# Fitting an antibody to an acidic patch on a phage tail fiber protein

The chemical problem at this site is that several carboxylates surround a proline-glycine loop. Acidic side chains are costly to pull out of water unless they receive polar partners, while proline and glycine offer little beyond a small nonpolar surface and their backbone. The target is a phage tail fiber protein from Elioraea sp., and the binder is an antibody Fv. All structures here are models, and every effect on binding is a computed estimate that no experiment has checked.

Target: MASNLTTAGATFAMAALAGTYWLGLGTGQNPAGLVGEASTSGTGYARVPVIVTPSGPVGTNDSAATFTGFTVTQGAFTHGGLFTAQTGGECRWVGSLNAAVNIQAGVPITIQPGDLDVEVEVTA

Starting Fv: VH: QVQLVQSGAEVKKPGSSVKVSCKASGGTFSSYYAIWVRQAPGQGLEWMGRIFLKEGTPNYAQKFQGRVTITADKSTTTAYMELSSLRSEDTAVYYCARQLLPKYGGALVDWGQGTLVTVSS VL: DIQMTQSPSTLSASVGDRVTITCRASQSFTKNIAWYQQKPGKAPKLLIYKASNLASGVPSRFSGSGSGTEFTLTISSLQPDDFATYYCQQRQLNGYTFGQGTKLEIK

This is the structural model for those sequences.
Amino acid sequence: MASNLTTAGATFAMAALAGTYWLGLGTGQNPAGLVGEASTSGTGYARVPVIVTPSGPVGTNDSAATFTGFTVTQGAFTHGGLFTAQTGGECRWVGSLNAAVNIQAGVPITIQPGDLDVEVEVTA
Amino acid sequence: QVQLVQSGAEVKKPGSSVKVSCKASGGTFSSYYAIWVRQAPGQGLEWMGRIFLKEGTPNYAQKFQGRVTITADKSTTTAYMELSSLRSEDTAVYYCARQLLPKYGGALVDWGQGTLVTVSS
Amino acid sequence: DIQMTQSPSTLSASVGDRVTITCRASQSFTKNIAWYQQKPGKAPKLLIYKASNLASGVPSRFSGSGSGTEFTLTISSLQPDDFATYYCQQRQLNGYTFGQGTKLEIK
Repeated sequence: MASNLTTAGATFAMAALAGTYWLGLGTGQNPAGLVGEASTSGTGYARVPVIVTPSGPVGTNDSAATFTGFTVTQGAFTHGGLFTAQTGGECRWVGSLNAAVNIQAGVPITIQPGDLDVEVEVTA
Repeated sequence: QVQLVQSGAEVKKPGSSVKVSCKASGGTFSSYYAIWVRQAPGQGLEWMGRIFLKEGTPNYAQKFQGRVTITADKSTTTAYMELSSLRSEDTAVYYCARQLLPKYGGALVDWGQGTLVTVSS
Repeated sequence: DIQMTQSPSTLSASVGDRVTITCRASQSFTKNIAWYQQKPGKAPKLLIYKASNLASGVPSRFSGSGSGTEFTLTISSLQPDDFATYYCQQRQLNGYTFGQGTKLEIK
């Protein structure tokens, strides 16, 4: 059984999940959170601020979230995580990106408005 | 309920530019992308670019980078697409469409009627 | 970038048939796939969003399913009004990708 939440229940849950986070990039996910997050040590990678705005059982970013300052190429990343802090903190949501992003030295990455989709699943 | 109305058909010479408008009416103003897609005769759909009306920030398909300029006037809820250095292969119907944030997962929920641009000498 | 390949390119069927159109993505990231119907001389019309959600006003004979890299559009009992070209579409981080189209012809 995938989900027991009605539309109203999922909307309530999304309202609680929405808000301001730090967005991190990784290669996978598990119940504990984001797997394979990009390395921070001497690389120029750091989590960036993002605001998740809810609409019913889904949420998205209403403004761009931009990673800049990369000094080390780290390759492809396929997942995003929403953290309560720039370092450490609690991962409250993790999911696949619509397309992989490549961390390349000197090349910024922009998560444009609407490119971060956060969903609370509604029963079938 | 939202209607997207595009400017009329145009006949253009190679090397010139065309600017197509797309005005949204009806419904309530909300955060959305205006998206430009074209379709050459007998061909499929090809994304050209988009603009986020709230911020006015455009984003272009690689194929059209350098030739396309997408702008918006949020006071009139109108998006514009200008394609320069026209060639005969740019003959197509140009559609605008609307992606609402966040509801539909990137689906294009409303479409304009299309604007035929014919490029011939 | 994600590429979307539809099969078949052309499909001939009779009124009342069950038809299935497949769309394959080169990579899997989300279920944010949409299906559109386009009749000659008209703009595309949204049928399905988020792989399986029926858009407003679309007849219940249309359904969508799939996950990963493979998604399907099904028409349970083909009607004369269903003669059209069908496109799948996925939103990417940098924009949008459409399948090449499937022309559904009435036999």

Numbering runs sequentially along each chain. Binder residues are marked VH or VL, and unmarked residues belong to the target. Each candidate is built from, and compared with, the best design so far, which I call the incumbent.

## The VH face: P113, D115 and the T60 strand

We begin with VH Y33→A in CDR-H1, where the tyrosine rests against P113 and hydrogen-bonds to its backbone. Predicted affinity is lower, so the starting design stays. The model cannot place this candidate reliably, plausibly because a methyl group replaces neither the ring nor its hydroxyl.

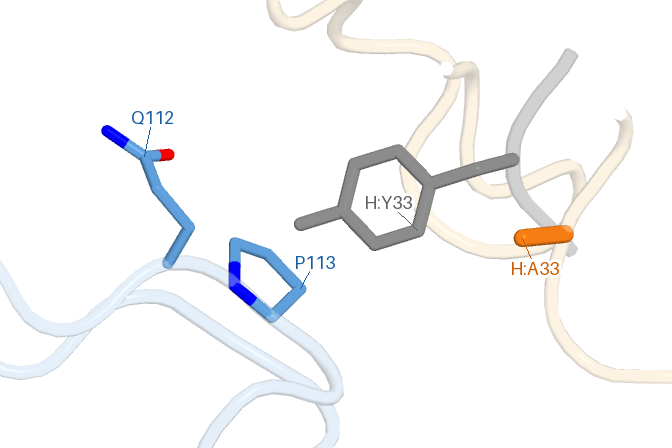
VH Y33→A beside Q112 and P113, with the old side chain gray, the new one orange and target residues blue. Throughout, dashed lines are the polar contacts of just the one model drawn; the text follows the consensus of the predictions, so the two can differ.

VH P102→A changes a CDR-H3 proline that lies across S55, V58 and T60. Predicted affinity is about the same, and the incumbent remains. Alanine still reaches V58 and T60. Elsewhere, VL K50 gains a salt bridge to D117 while a few polar contacts lapse, including VH R50 with D115. The proline ring appears dispensable.

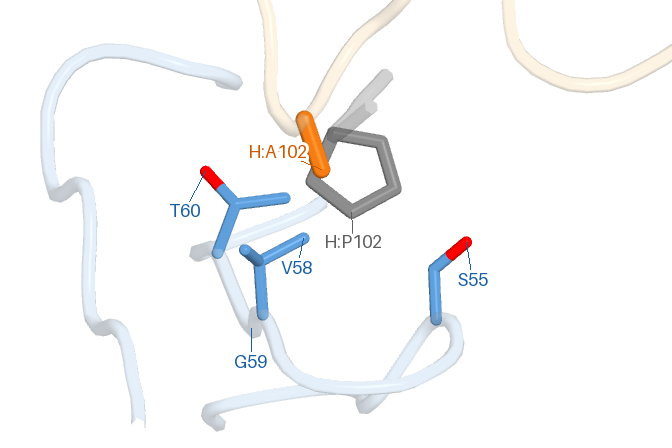
VH P102→A with S55, V58, G59 and T60.

In CDR-H2, VH R50→L replaces an arginine that forms a salt bridge with D115. The result is lower predicted affinity, and the substitution is dropped. No dependable binding arrangement emerges. Leucine cannot compensate a carboxylate, so D115 probably loses a useful partner.

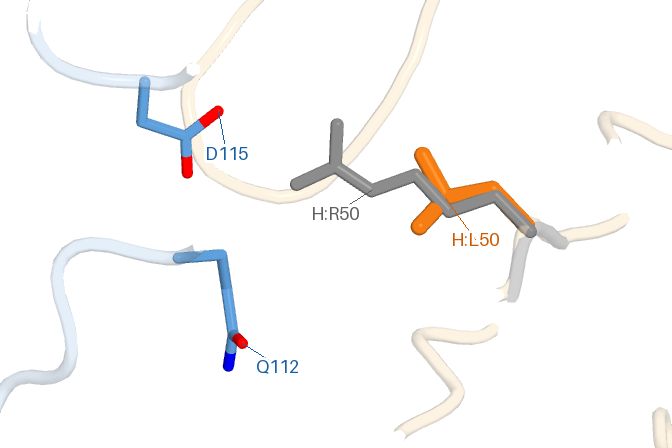
VH R50→L, overlaid on the earlier design's pose, near Q112 and D115.

## CDR-H3 and its surroundings

VH Q99→R alters a glutamine with no consistent target contact. Predicted affinity is higher, making this candidate the incumbent. The arginine lies against G114, hydrogen-bonds to its backbone and forms a salt bridge with D115, although VL L93 loses touch with D115. A guanidinium group can serve a backbone carbonyl and a carboxylate at once, which likely suits this loop.

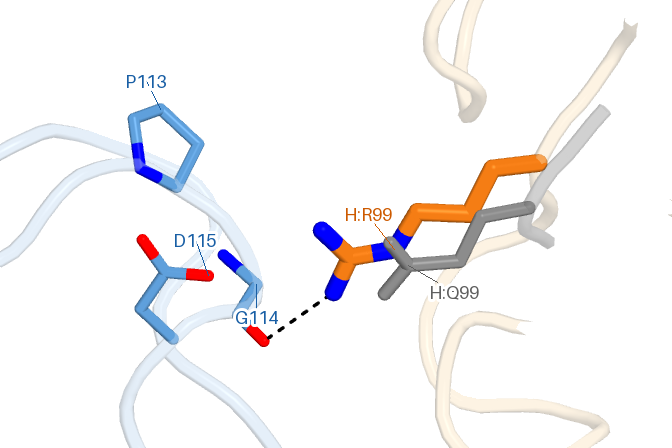
VH Q99→R with P113, G114 and D115.

VH L108→F changes another CDR-H3 residue that makes no lasting contact with the target. Here predicted affinity is much higher, and the phenylalanine is carried forward alongside VH R99. It does not engage the target either, but VL N94 now hydrogen-bonds to the backbone of T110 and Q112, and VL L93 returns to D115. The larger ring may adjust the loops or the pairing of VH with VL, though the contacts do not establish how.

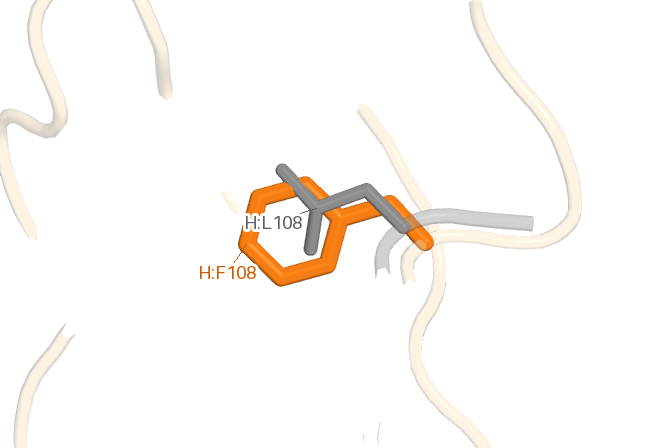
VH L108→F, with no target residue near enough to be drawn.

## The P113 contact and the VL loops

One candidate combines VH Y33→S, VH K54→R, VL K50→Y and VL L93→F. The old residues respectively hold P113, pair with D62, pair with E119, and nestle against I111 and D115. Predicted affinity is much lower, and none is kept. The complex has no trustworthy pose, and with so much changed together the loss cannot be assigned to one position.

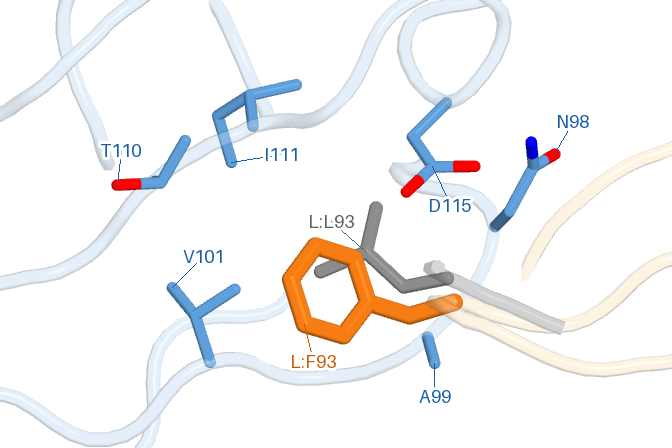
VL L93→F among N98, A99, V101, T110, I111 and D115.

VH Y33→S is then made alone, removing the ring that covers P113 and bonds to its backbone. This too gives much lower predicted affinity and an uncertain placement, so the incumbent stands. Serine has a hydroxyl, but presumably on far too short a side chain. This substitution could account for the preceding loss, which leaves its companions unjudged.

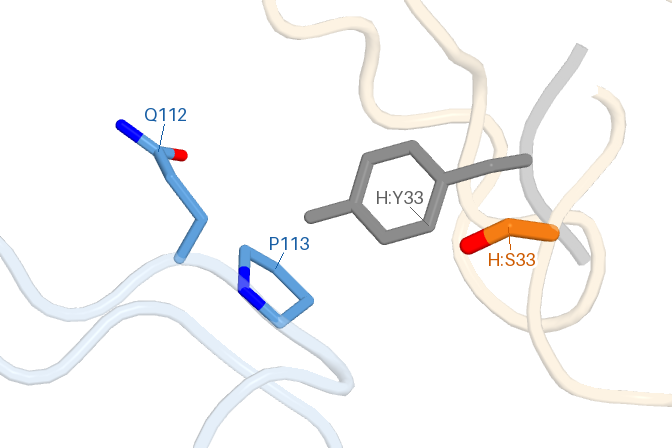
VH Y33→S beside Q112 and P113.

In CDR-L3, VL Q92→V replaces a glutamine that only grazes N98. Predicted affinity is essentially unchanged, and valine is not adopted. It finds no regular partner, while the neighboring VL L93 trades D115 for V101. The side chain at VL 92 seems peripheral.

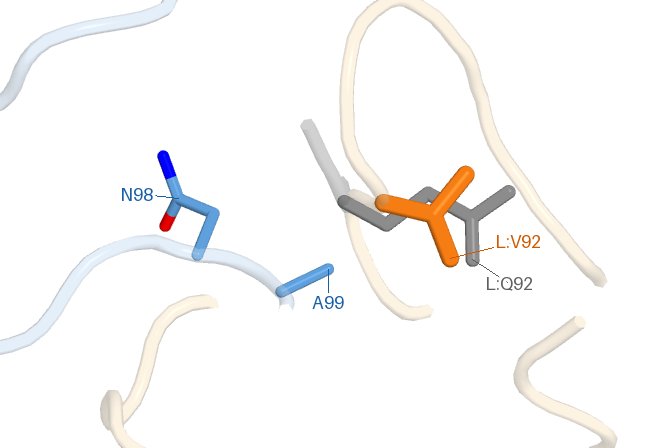
VL Q92→V near N98 and A99.

VL N32→E changes a CDR-L1 asparagine that hydrogen-bonds to N98 and D117. Predicted affinity comes out lower, so asparagine stays. The glutamate sits close to D117, and repulsion between the carboxylates is the likely cost. VL N94 also loses its bond to the Q112 backbone, while VH S31 gains one to D62.

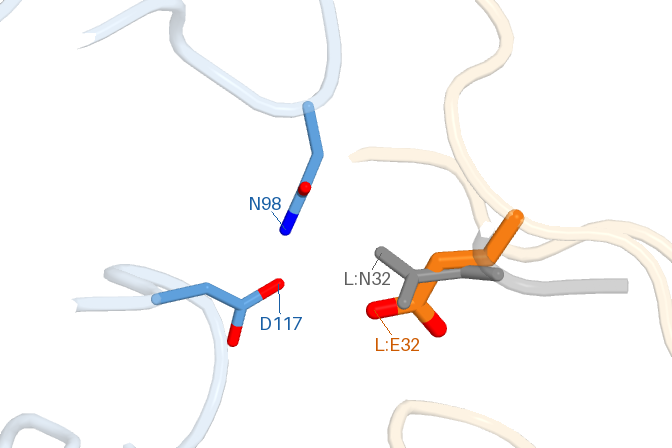
VL N32→E with N98 and D117.

## The P113–G114–D115 loop

VH Y33→F removes just the hydroxyl from the tyrosine that lies on P113 and bonds to its backbone. Predicted affinity is much lower, and the candidate is set aside. The ring now meets G114 instead, VH L101 loses P113 and G114, and VH R99 no longer lies against G114. Taken with alanine and serine, this suggests that the position needs a hydroxyl held at the end of a ring, fixing the loop in register.

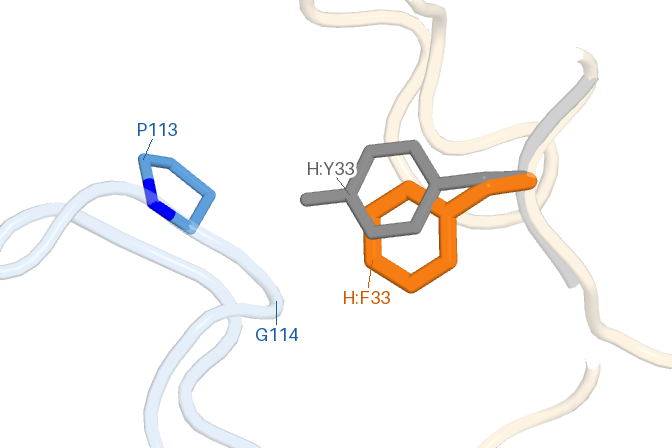
VH Y33→F by P113 and G114, with the old binder overlaid on the new pose.

VH R99→V replaces the arginine that engages G114 and D115. The model gives much lower predicted affinity, and arginine is retained. Valine makes no sustained contact, and VL N94 comes away from Q112. A short nonpolar side chain apparently offers neither the reach nor the hydrogen-bond donors needed.

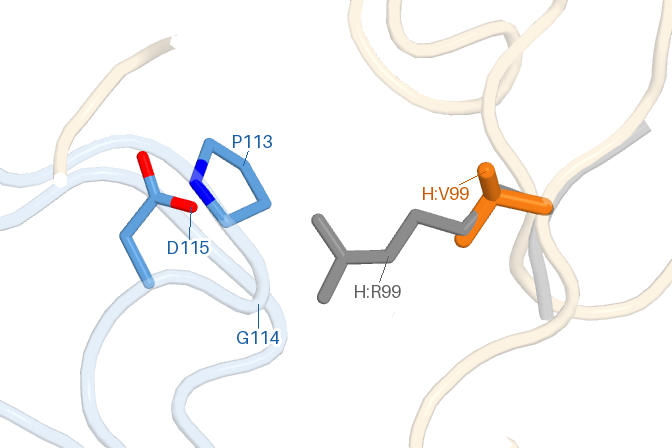
VH R99→V with P113, G114 and D115.

VH R99→K puts a different cation in place of the same arginine, the partner of G114 and D115. Again predicted affinity is much lower, leaving the incumbent in place. Lysine only brushes G114 and does not pair with D115, and VL R91 also loses its salt bridge to D115. Charge alone seems insufficient: the broad, flat guanidinium probably supplies a geometry that an amine cannot.

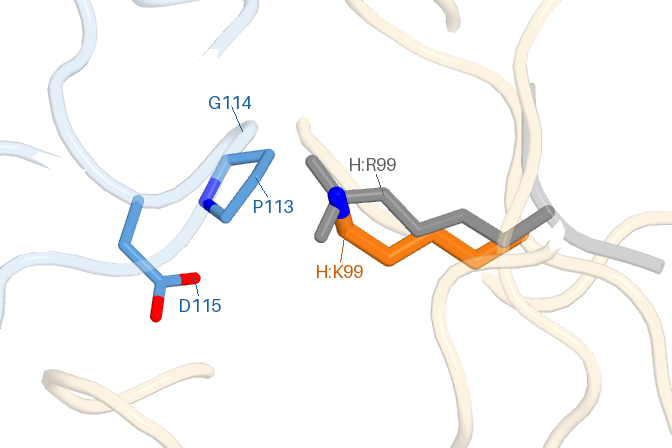
VH R99→K with P113, G114 and D115.

## The T60 strand and the acidic side facing VL

VH P102→A, VL N32→Y, VL A51→T and VL Q92→V arrive together. Beforehand, the proline covers S55, V58 and T60, the asparagine bonds to N98 and D117, the alanine has no stable contact, and the glutamine skims N98. Predicted affinity is higher, and all four enter the new incumbent.

VL Y32 lies along E119 and hydrogen-bonds to it, VH A102 keeps T60, VL V92 just reaches A99, and VL T51 stays out of contact. VL L93 shifts from I111 and D115 to V101. The tyrosine is an appealing explanation, since it gives a carboxylate a neutral donor, and the VH 102 and VL 92 substitutions each made little difference earlier. Still, no candidate isolates it, so the gain belongs to the set.

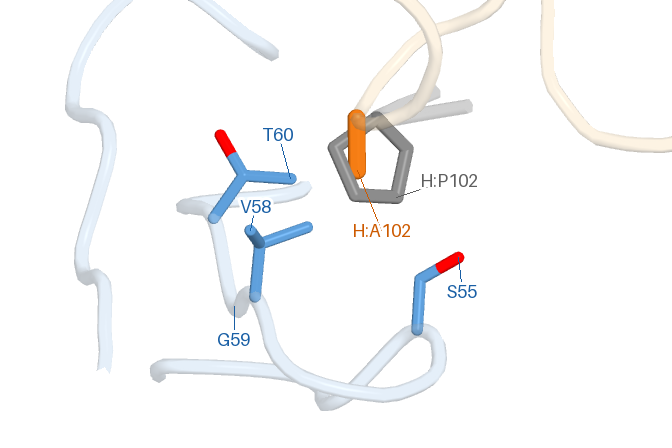
VH P102→A with S55, V58, G59 and T60.

Another combination is VH Y33→A, VH L101→Q, VL Y32→E and VL N94→S. The old residues respectively grip P113, span T60, D62, P113 and G114, bond to E119, and bond to the T110 and Q112 backbone. Predicted affinity is much lower, and the set is discarded. The model settles on no convincing pose. Alanine at VH 33 and glutamate at VL 32 were each unfavorable before, so little can be inferred about the other two.

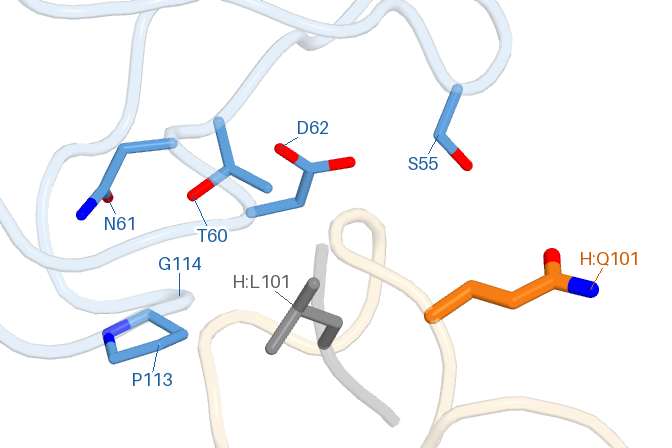
VH L101→Q, overlaid on the earlier design's pose, among S55, T60, N61, D62, P113 and G114.

Next come VH A102→P, VH K103→Y, VL Y32→N and VL R91→K. In the incumbent, the alanine touches T60, the lysine just reaches S55, and the tyrosine holds E119. The arginine leans on N98, bonds to the G114 backbone and pairs with both D115 and D117. For this set predicted affinity is lower, so nothing carries forward.

VH P102 and VH Y103 both meet S55, and VL N32 bonds to D117 in place of E119. VL K91 keeps G114 and D117 but gives up D115 and N98. The thinner network around the acids may be responsible, although the individual effects cannot be separated.

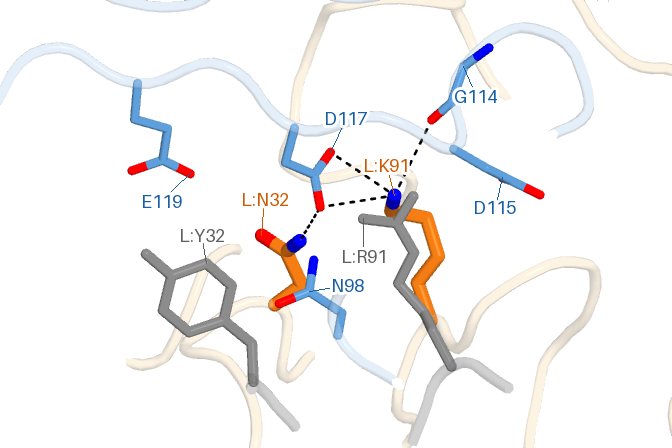
VL R91→K and VL Y32→N with N98, G114, D115, D117 and E119.

VH A102→F enlarges the residue resting on T60. Predicted affinity holds about level, and alanine stays. The ring spreads over T53, S55, G59 and T60, while VH L101 loses P113. With proline, alanine and phenylalanine performing similarly, extra coverage here seems to buy little.

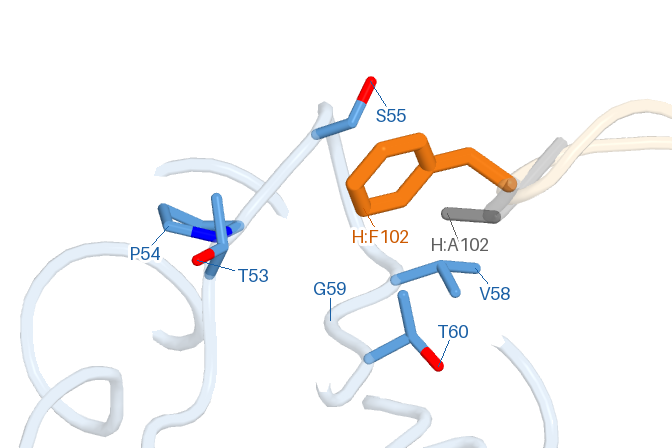
VH A102→F with T53, P54, S55, V58, G59 and T60.

VL R91→N shortens the CDR-L3 arginine that links N98, G114, D115 and D117. Predicted affinity is much lower, and the incumbent is kept. No reliable complex is modeled. Asparagine lacks both charge and length, so it probably cannot bridge the two aspartates.

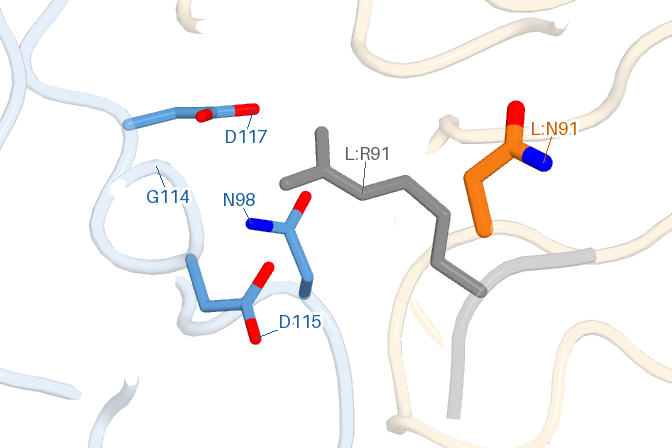
VL R91→N, overlaid on the earlier design's pose, near N98, G114, D115 and D117.

## The whole interface

The best design overall carries VH Q99→R, VH P102→A, VH L108→F, VL N32→Y, VL A51→T and VL Q92→V. Its predicted affinity is much higher than that of the starting Fv, and its interface is modeled with confidence.

Final Fv: VH: QVQLVQSGAEVKKPGSSVKVSCKASGGTFSSYYAIWVRQAPGQGLEWMGRIFLKEGTPNYAQKFQGRVTITADKSTTTAYMELSSLRSEDTAVYYCARRLLAKYGGAFVDWGQGTLVTVSS VL: DIQMTQSPSTLSASVGDRVTITCRASQSFTKYIAWYQQKPGKAPKLLIYKTSNLASGVPSRFSGSGSGTEFTLTISSLQPDDFATYYCQQRVLNGYTFGQGTKLEIK

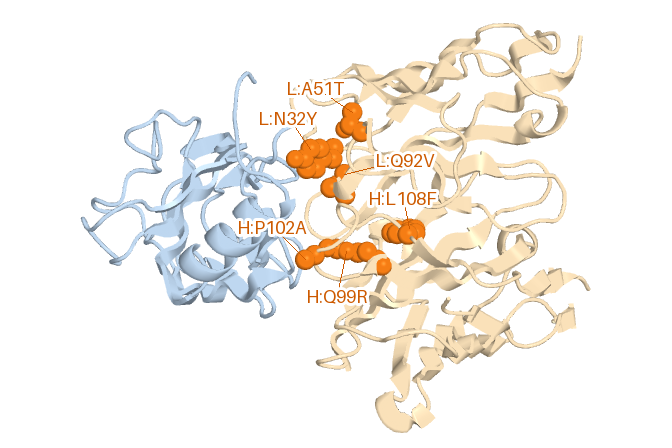
The final complex, with the target pale blue, the binder pale orange and side chains that differ from the start as orange spheres.

The predictions favor a binder built around the P113–G114–D115 loop. They call for tyrosine at VH 33 to cover P113 and bond to its backbone, and arginines at VH 50, VH 99 and VL 91 to meet D115, with VL R91 also reaching D117. Phenylalanine at VH 108 is favored too, apparently indirectly.

Around that core, VH F52 and VH L101 cover the proline, VH K54 pairs with D62, VL K50 and VL Y32 meet E119, and VL N94 bonds to the target's backbone, though their individual worth is untested. VH 102 and VL 92 tolerate the substitutions tried. The predictions argue against an acid at VL 32, against losing the ring or hydroxyl of VH Y33, and against shortening the central arginines, even to lysine at VH 99.